Researcher: The target is the flagellar protein FlgN from Planctomycetota, possibly a single domain: MNIWFDELIETFDRLLATYRELLETAKIKYHCLVSGHIAELEMLIYREKNQVEIAQLLEEKRQNIVNHYCQFYDIQEKNITVTSLISKIDNICREKICSCLDNLKHVIKELQEINQTNMTLIHYSLEITEDVMKIFCPSAYQYPVYQHTGKKQDNKFPKIFIDTEM

The starting nanobody, numbered sequentially rather than by an antibody scheme, is: QVQLVESGGGLVQPGRSLRLSCAASGYGISVLSLAWYRQAPGKQRELVASISSYLKPKYADSVKGRFTISRDNGKNTVYLQMNSLKPEDTAVYYCNVLYFDYWGQGTQVTVSS

Co-folded model of the target and the binder:
Amino acid sequence: MNIWFDELIETFDRLLATYRELLETAKIKYHCLVSGHIAELEMLIYREKNQVEIAQLLEEKRQNIVNHYCQFYDIQEKNITVTSLISKIDNICREKICSCLDNLKHVIKELQEINQTNMTLIHYSLEITEDVMKIFCPSAYQYPVYQHTGKKQDNKFPKIFIDTEM
Amino acid sequence: QVQLVESGGGLVQPGRSLRLSCAASGYGISVLSLAWYRQAPGKQRELVASISSYLKPKYADSVKGRFTISRDNGKNTVYLQMNSLKPEDTAVYYCNVLYFDYWGQGTQVTVSS
Repeated sequence: MNIWFDELIETFDRLLATYRELLETAKIKYHCLVSGHIAELEMLIYREKNQVEIAQLLEEKRQNIVNHYCQFYDIQEKNITVTSLISKIDNICREKICSCLDNLKHVIKELQEINQTNMTLIHYSLEITEDVMKIFCPSAYQYPVYQHTGKKQDNKFPKIFIDTEM
Repeated sequence: QVQLVESGGGLVQPGRSLRLSCAASGYGISVLSLAWYRQAPGKQRELVASISSYLKPKYADSVKGRFTISRDNGKNTVYLQMNSLKPEDTAVYYCNVLYFDYWGQGTQVTVSS
């Protein structure tokens, strides 16, 4: 049963949608912070935390799909290589995955930028210290890096998907 | 945490039907794919069917046309309708969150004349 590429593409589509939702929540938080409408902030923080939890589940699903795919190839092709894995990926599926990764990189960068602004506003305007900032801006602490870098992540897993950094 | 509880197994004659149920619980379960595996005596566990919220169900070749997986989103329950049962379908059937290490305890299905 060959289901993991469909599941992988769907998982990336869901991740992208979730990060776009996180970005929208962060933009609403920005407006509330600038305008002084602090009463709405608690609801936005709960929404953000739930979105982060969904993103974490989807990232775990993505990692597990890739691990199952790599294990399957190792069993079937004795001493499987990166070249063998690449040769078995359909060009259409590879293009879809690469497009999603590019879009994720863009959305995460935007989210990082607005979260930096929101943390500064929370710190100075609400006098919230850094040791409790995670409670007020949970998505600022959720930044997996989704980028194929090729060469530097060579020790553990297939090069097809290598980009998770802290 | 995710918990899975299977039910509906039993002893049936060849050609008959059985319906398995798996009640799933846990935050965010709706974005995950659910699956039925089976393990016959002396054999490795094999994937029988899987279902997600967004993709068409998938089936092992040995059960296509005879088994139907379905999902009740309101109850977080997945079902396996097994029609035209054969002796080679005899196994312990496990519910699983696909790609995760969340398993039910299994339910025995025995197809014997």

Where does it sit?

Modeller: On a helical surface mixing charged and hydrophobic residues. The binder's CDR1 meets target Arg14, Glu53, Ile54 and Leu58, CDR2 covers Ile3 through Arg14, and CDR3 lies along Glu60 through His68. All structures and binding effects here are predictions, and experiments might disagree.

Researcher: Is the Gly28→Trp mutant a poorer binder than the starting design?

Modeller: Yes, it is predicted to be poorer. This CDR1 glycine only grazes target Ile54 and Leu57, and tryptophan leaves no reliable pose. The loop may need glycine's flexibility or small size.

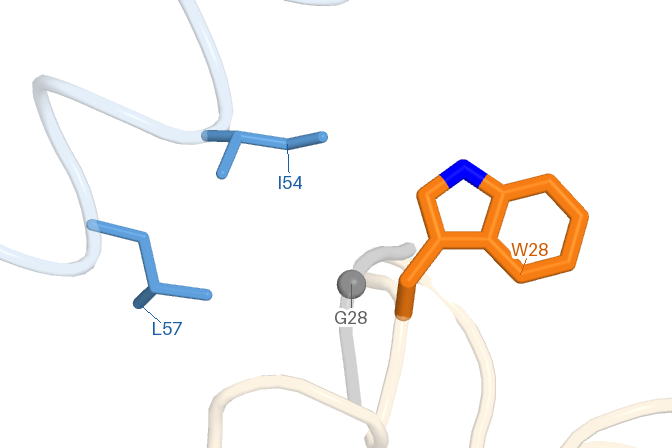
Gly28→Trp beside target Ile54 and Leu57, with old side chains gray, new ones orange and target residues blue. Here and below, any dashes link polar atoms that lie close in one sampled model; the description keeps to bonds found in a majority of the models.

Researcher: Should Val31→Met go into affinity maturation?

Modeller: No, predicted binding falls sharply. CDR1's valine rests against target Arg14 and Leu58, while the mutant finds no convincing placement. Methionine is probably too long for that space.

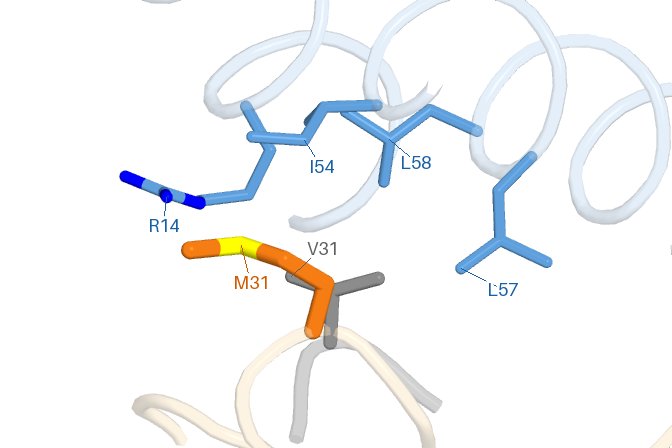
Val31→Met near target Arg14, Ile54, Leu57 and Leu58.

Researcher: How does Leu55→Gly/Phe100→Asn alter recognition?

Modeller: Predicted recognition improves, making this the current lead. Position 55 in CDR2 gives up target Asp6 and Glu7, and position 100 in CDR3 trades packing on Glu60 and Lys61 for a brush with Asn64. However, binder Ser53 and Tyr54 gain hydrogen bonds to target Arg14 and Asp13. Glycine may let CDR2 settle closer, though neither edit is isolated.

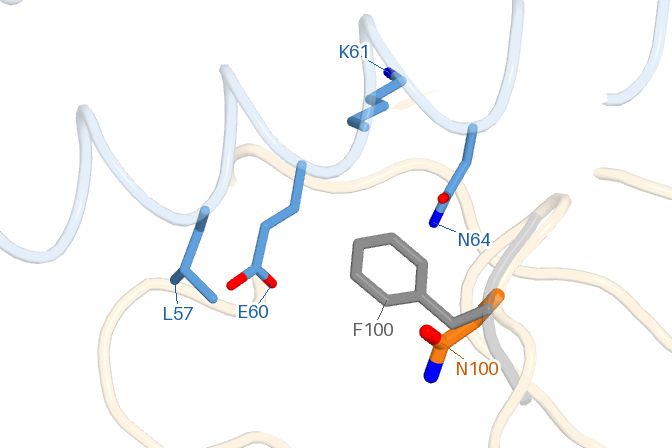
Phe100→Asn with target Leu57, Glu60, Lys61 and Asn64.

Researcher: Does Lys58→Tyr weaken or strengthen the grip?

Modeller: It strengthens the modelled grip and joins the current lead. This CDR2 position keeps its packing on target Ile3 but loses a salt bridge to Asp6, while binder Tyr54 gains a backbone hydrogen bond to Glu10. A ring may cover the hydrophobic isoleucine better.

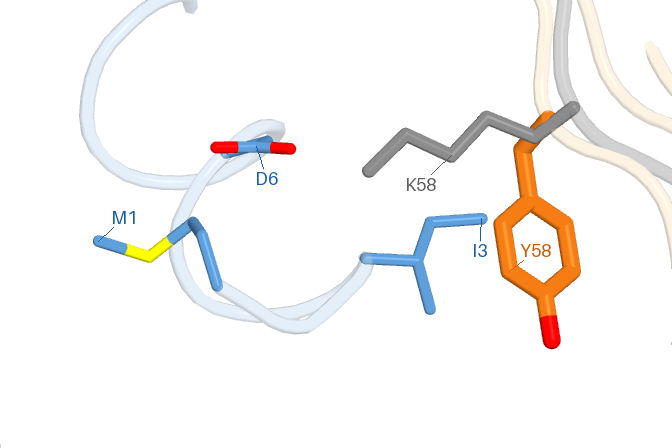
Lys58→Tyr alongside target Met1, Ile3 and Asp6.

Researcher: Is Asn100→Arg/Asp101→Gly poorer than the current lead?

Modeller: Yes, its predicted binding is much poorer. Arginine forms a salt bridge with target Glu60, and glycine loses aspartate's faint contact with His68. Binder Tyr27 also leaves target Asn50, Glu53 and Ile54 for Leu57, so the new charge pair may come at the cost of displacing CDR1.

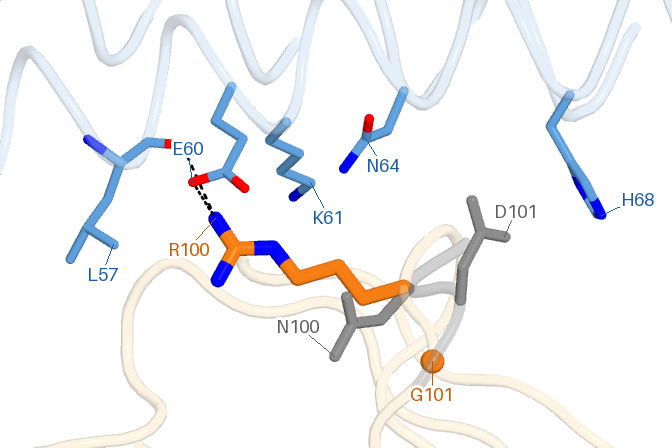
Asn100→Arg/Asp101→Gly with target Leu57, Glu60, Lys61, Asn64 and His68.

Researcher: Does Tyr54→Trp/Tyr99→Ile belong in affinity maturation?

Modeller: No, it is expected to undermine binding badly, and no dependable pose emerges. In the current lead, Tyr54 lies against target Glu10 and Arg14 and hydrogen-bonds to Asp13. Tyr99, in CDR3, contacts target Trp4, Ile65 and His68. Both hydroxyls disappear and both shapes change, so either edit could be responsible.

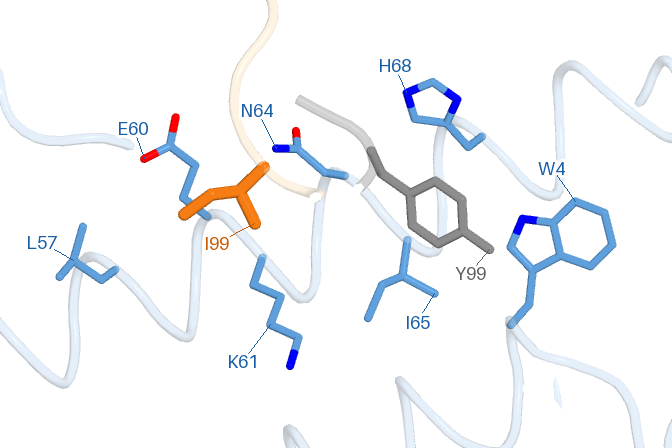
Tyr99→Ile, laid onto the earlier design's pose, near target Trp4, Ile65 and His68.

Researcher: What does Ser33→Asp/Asn100→Lys do to recognition?

Modeller: Predicted recognition worsens greatly, with no trustworthy pose. CDR1's Ser33 hydrogen-bonds to both target Glu7 and Lys61, whereas Asn100 hardly reaches Asn64. Aspartate could repel Glu7, and lysine could repel Lys61.

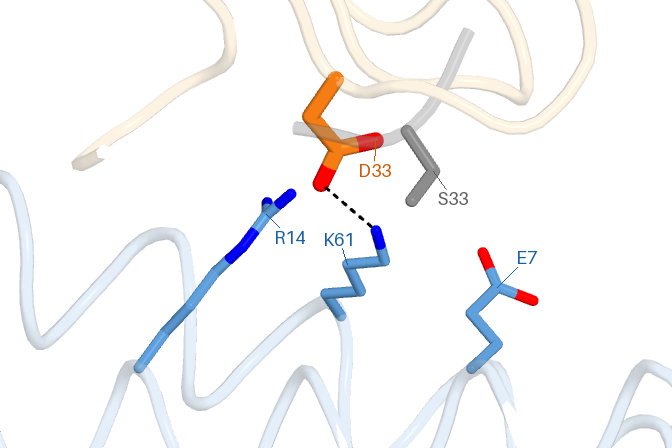
Ser33→Asp near target Glu7, Arg14 and Lys61.

Researcher: Is the grip weaker or stronger with Tyr27→Asn/Asn100→Phe?

Modeller: Stronger in the predictions, so this becomes the current lead. In CDR1, asparagine exchanges tyrosine's packing on target Asn50, Glu53 and Ile54 for a hydrogen bond to Glu53. The restored phenylalanine covers target Leu57, Glu60 and Lys61, presumably against their nonpolar carbons. Binder Val31 gains a backbone bond to Lys61, though CDR2 loses some bonds to Glu10. Either edit may drive the gain.

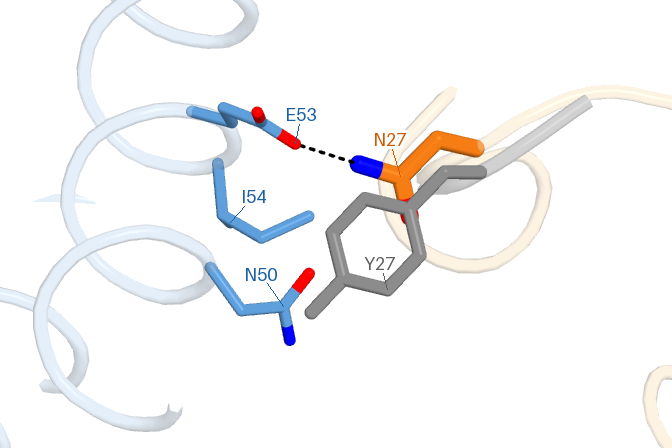
Tyr27→Asn beside target Asn50, Glu53 and Ile54.

Researcher: Does Leu32→Tyr/Ser33→Tyr give a poorer binder?

Modeller: Yes, far poorer by prediction. Binder Leu32 sits against target Leu57, and Ser33 bridges Glu7 and Lys61. With two rings there, the placement becomes uncertain, plausibly because they crowd CDR1 off the surface.

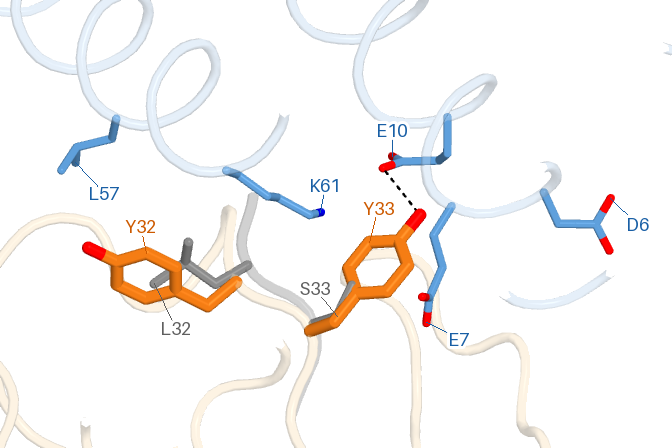
Leu32→Tyr/Ser33→Tyr with target Asp6, Glu7, Glu10, Leu57 and Lys61.

Researcher: Should Ser53→Arg/Tyr99→Ile go into affinity maturation?

Modeller: No, computed binding drops steeply, without a credible pose. Binder Ser53 bonds to target Arg14 through backbone and side chain, and another arginine could repel it. Isoleucine also removes the ring now spanning target Glu7, Asn64, Ile65 and His68. The two effects cannot be separated.

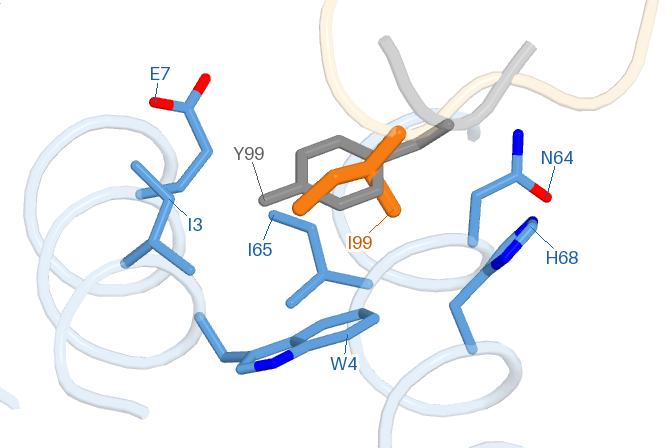
Tyr99→Ile near target Ile3, Trp4, Glu7, Asn64, Ile65 and His68.

Researcher: How does Ser52→Lys/Tyr58→Lys change recognition?

Modeller: It is predicted to become much worse. In CDR2, Lys52 packs on target Glu7 and Glu10 but loses serine's hydrogen bond to Glu10. Lys58 only skims target Ile3 and Asp6, where tyrosine now packs and hydrogen-bonds. Binder Ser53 and Tyr54 lose their bonds to Arg14 and Asp13 too. Positive charge alone seems insufficient for this acidic stretch.

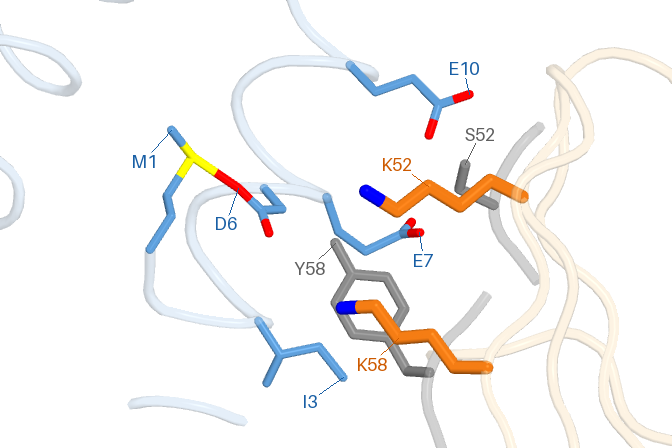
Ser52→Lys/Tyr58→Lys with target Met1, Ile3, Asp6, Glu7 and Glu10.

Researcher: Does Leu98→Ile/Tyr99→Leu loosen or tighten the grip?

Modeller: It loosens the modelled grip. Position 98 in CDR3 loses its light contact with target Ile3 and Glu7. Leu99 keeps the backbone bond to target Asn64 and packing on Ile65 and His68, but stops packing on Glu7 and Asn64. Leucine probably covers too little, though Ile98 may contribute.

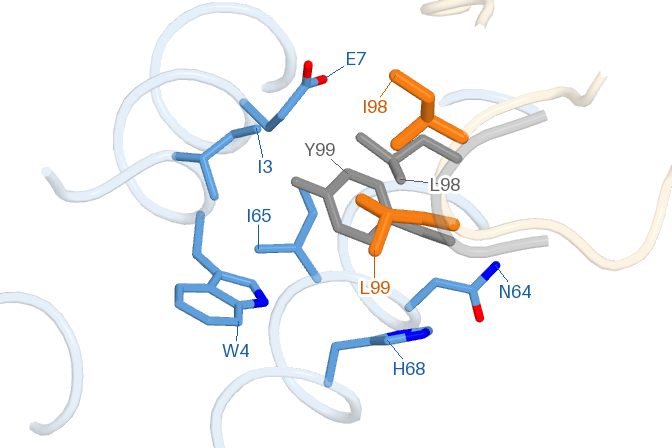
Leu98→Ile/Tyr99→Leu near target Ile3, Trp4, Glu7, Asn64, Ile65 and His68.

Researcher: Is the Ser50→Thr mutant poorer than the current lead?

Modeller: No, predicted binding is about equivalent, and serine stays. Threonine's extra methyl firms up a marginal CDR2 contact with target Ile3, apparently too little to matter.

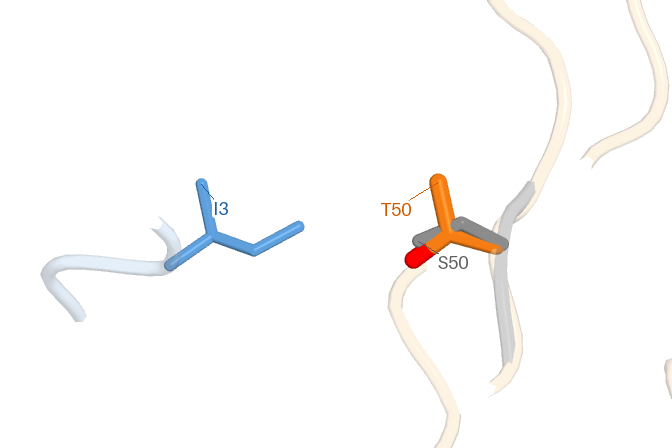
Ser50→Thr next to target Ile3.

Researcher: Is Ser53→Lys one for affinity maturation?

Modeller: No, it is expected to reduce binding. Both hydrogen bonds to target Arg14 vanish, and lysine merely grazes Glu10. Binder Val31 also loses Arg14 and Lys61, and Tyr54 its bond to Asp13. A long, positive side chain seems to disturb this whole network, as arginine may have done.

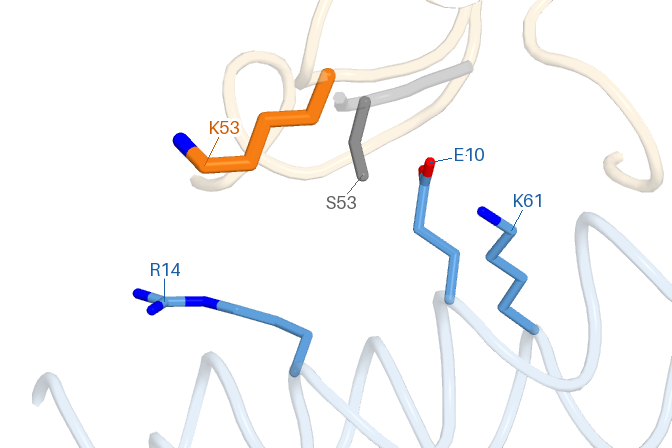
Ser53→Lys with target Glu10, Arg14 and Lys61.

Researcher: How does Asn27→Thr/Ser33→Met affect recognition?

Modeller: Predicted recognition deteriorates sharply. Threonine loses the hydrogen bond to target Glu53, keeping only faint contacts. Methionine packs on target Ile3 and Glu7 but cannot reproduce serine's bonds to Glu7 and Lys61. The new packing apparently fails to repay those polar losses.

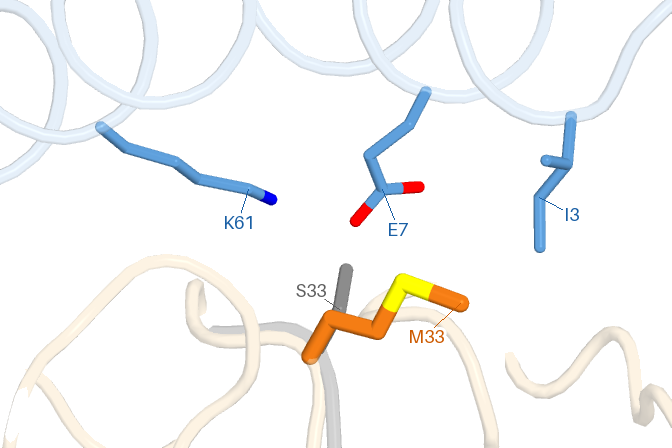
Ser33→Met near target Ile3, Glu7 and Lys61.

Researcher: Which design comes out best?

Modeller: The one carrying Tyr27→Asn/Leu55→Gly/Lys58→Tyr, with Phe100 back in place. It is predicted to bind far better than the start, with a confidently modelled interface: QVQLVESGGGLVQPGRSLRLSCAASGNGISVLSLAWYRQAPGKQRELVASISSYGKPYYADSVKGRFTISRDNGKNTVYLQMNSLKPEDTAVYYCNVLYFDYWGQGTQVTVSS

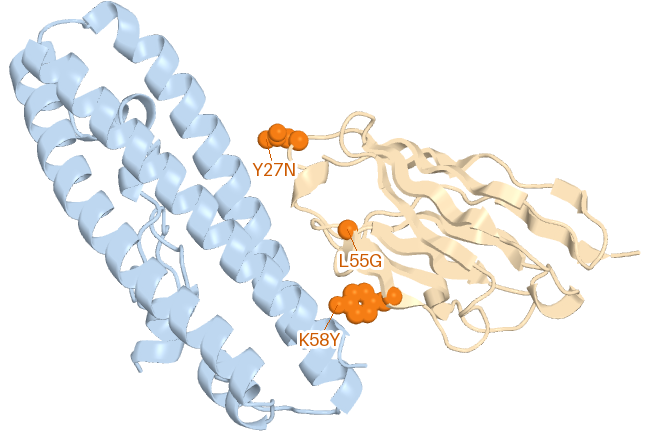
The final complex, with the target pale blue, the binder pale orange and side chains differing from the start as orange spheres.

Researcher: What does this target want from a binder?

Modeller: The predictions favor small polar residues against its charges: binder Ser33 between target Glu7 and Lys61, Ser52 at Glu10, Ser53 at Arg14 and Asn27 at Glu53. Around them they favor aromatics: binder Tyr54 over target Glu10, Asp13 and Arg14, Tyr58 on Ile3 and Asp6, Tyr99 on Asn64, Ile65 and His68, and Phe100 on Leu57, Glu60 and Lys61. Binder Val31 and Leu32 supply modest hydrophobic packing, Lys56 pairs with target Asp6, and Gly55 may help CDR2 settle.

They disfavor bulk at binder positions 28 and 31 to 33, long positive side chains at 52, 53 and 100, and aliphatic replacements for Tyr99. Several of these preferences rest on paired edits, so they are less certain than the single-edit evidence at 28, 31, 53 and 58.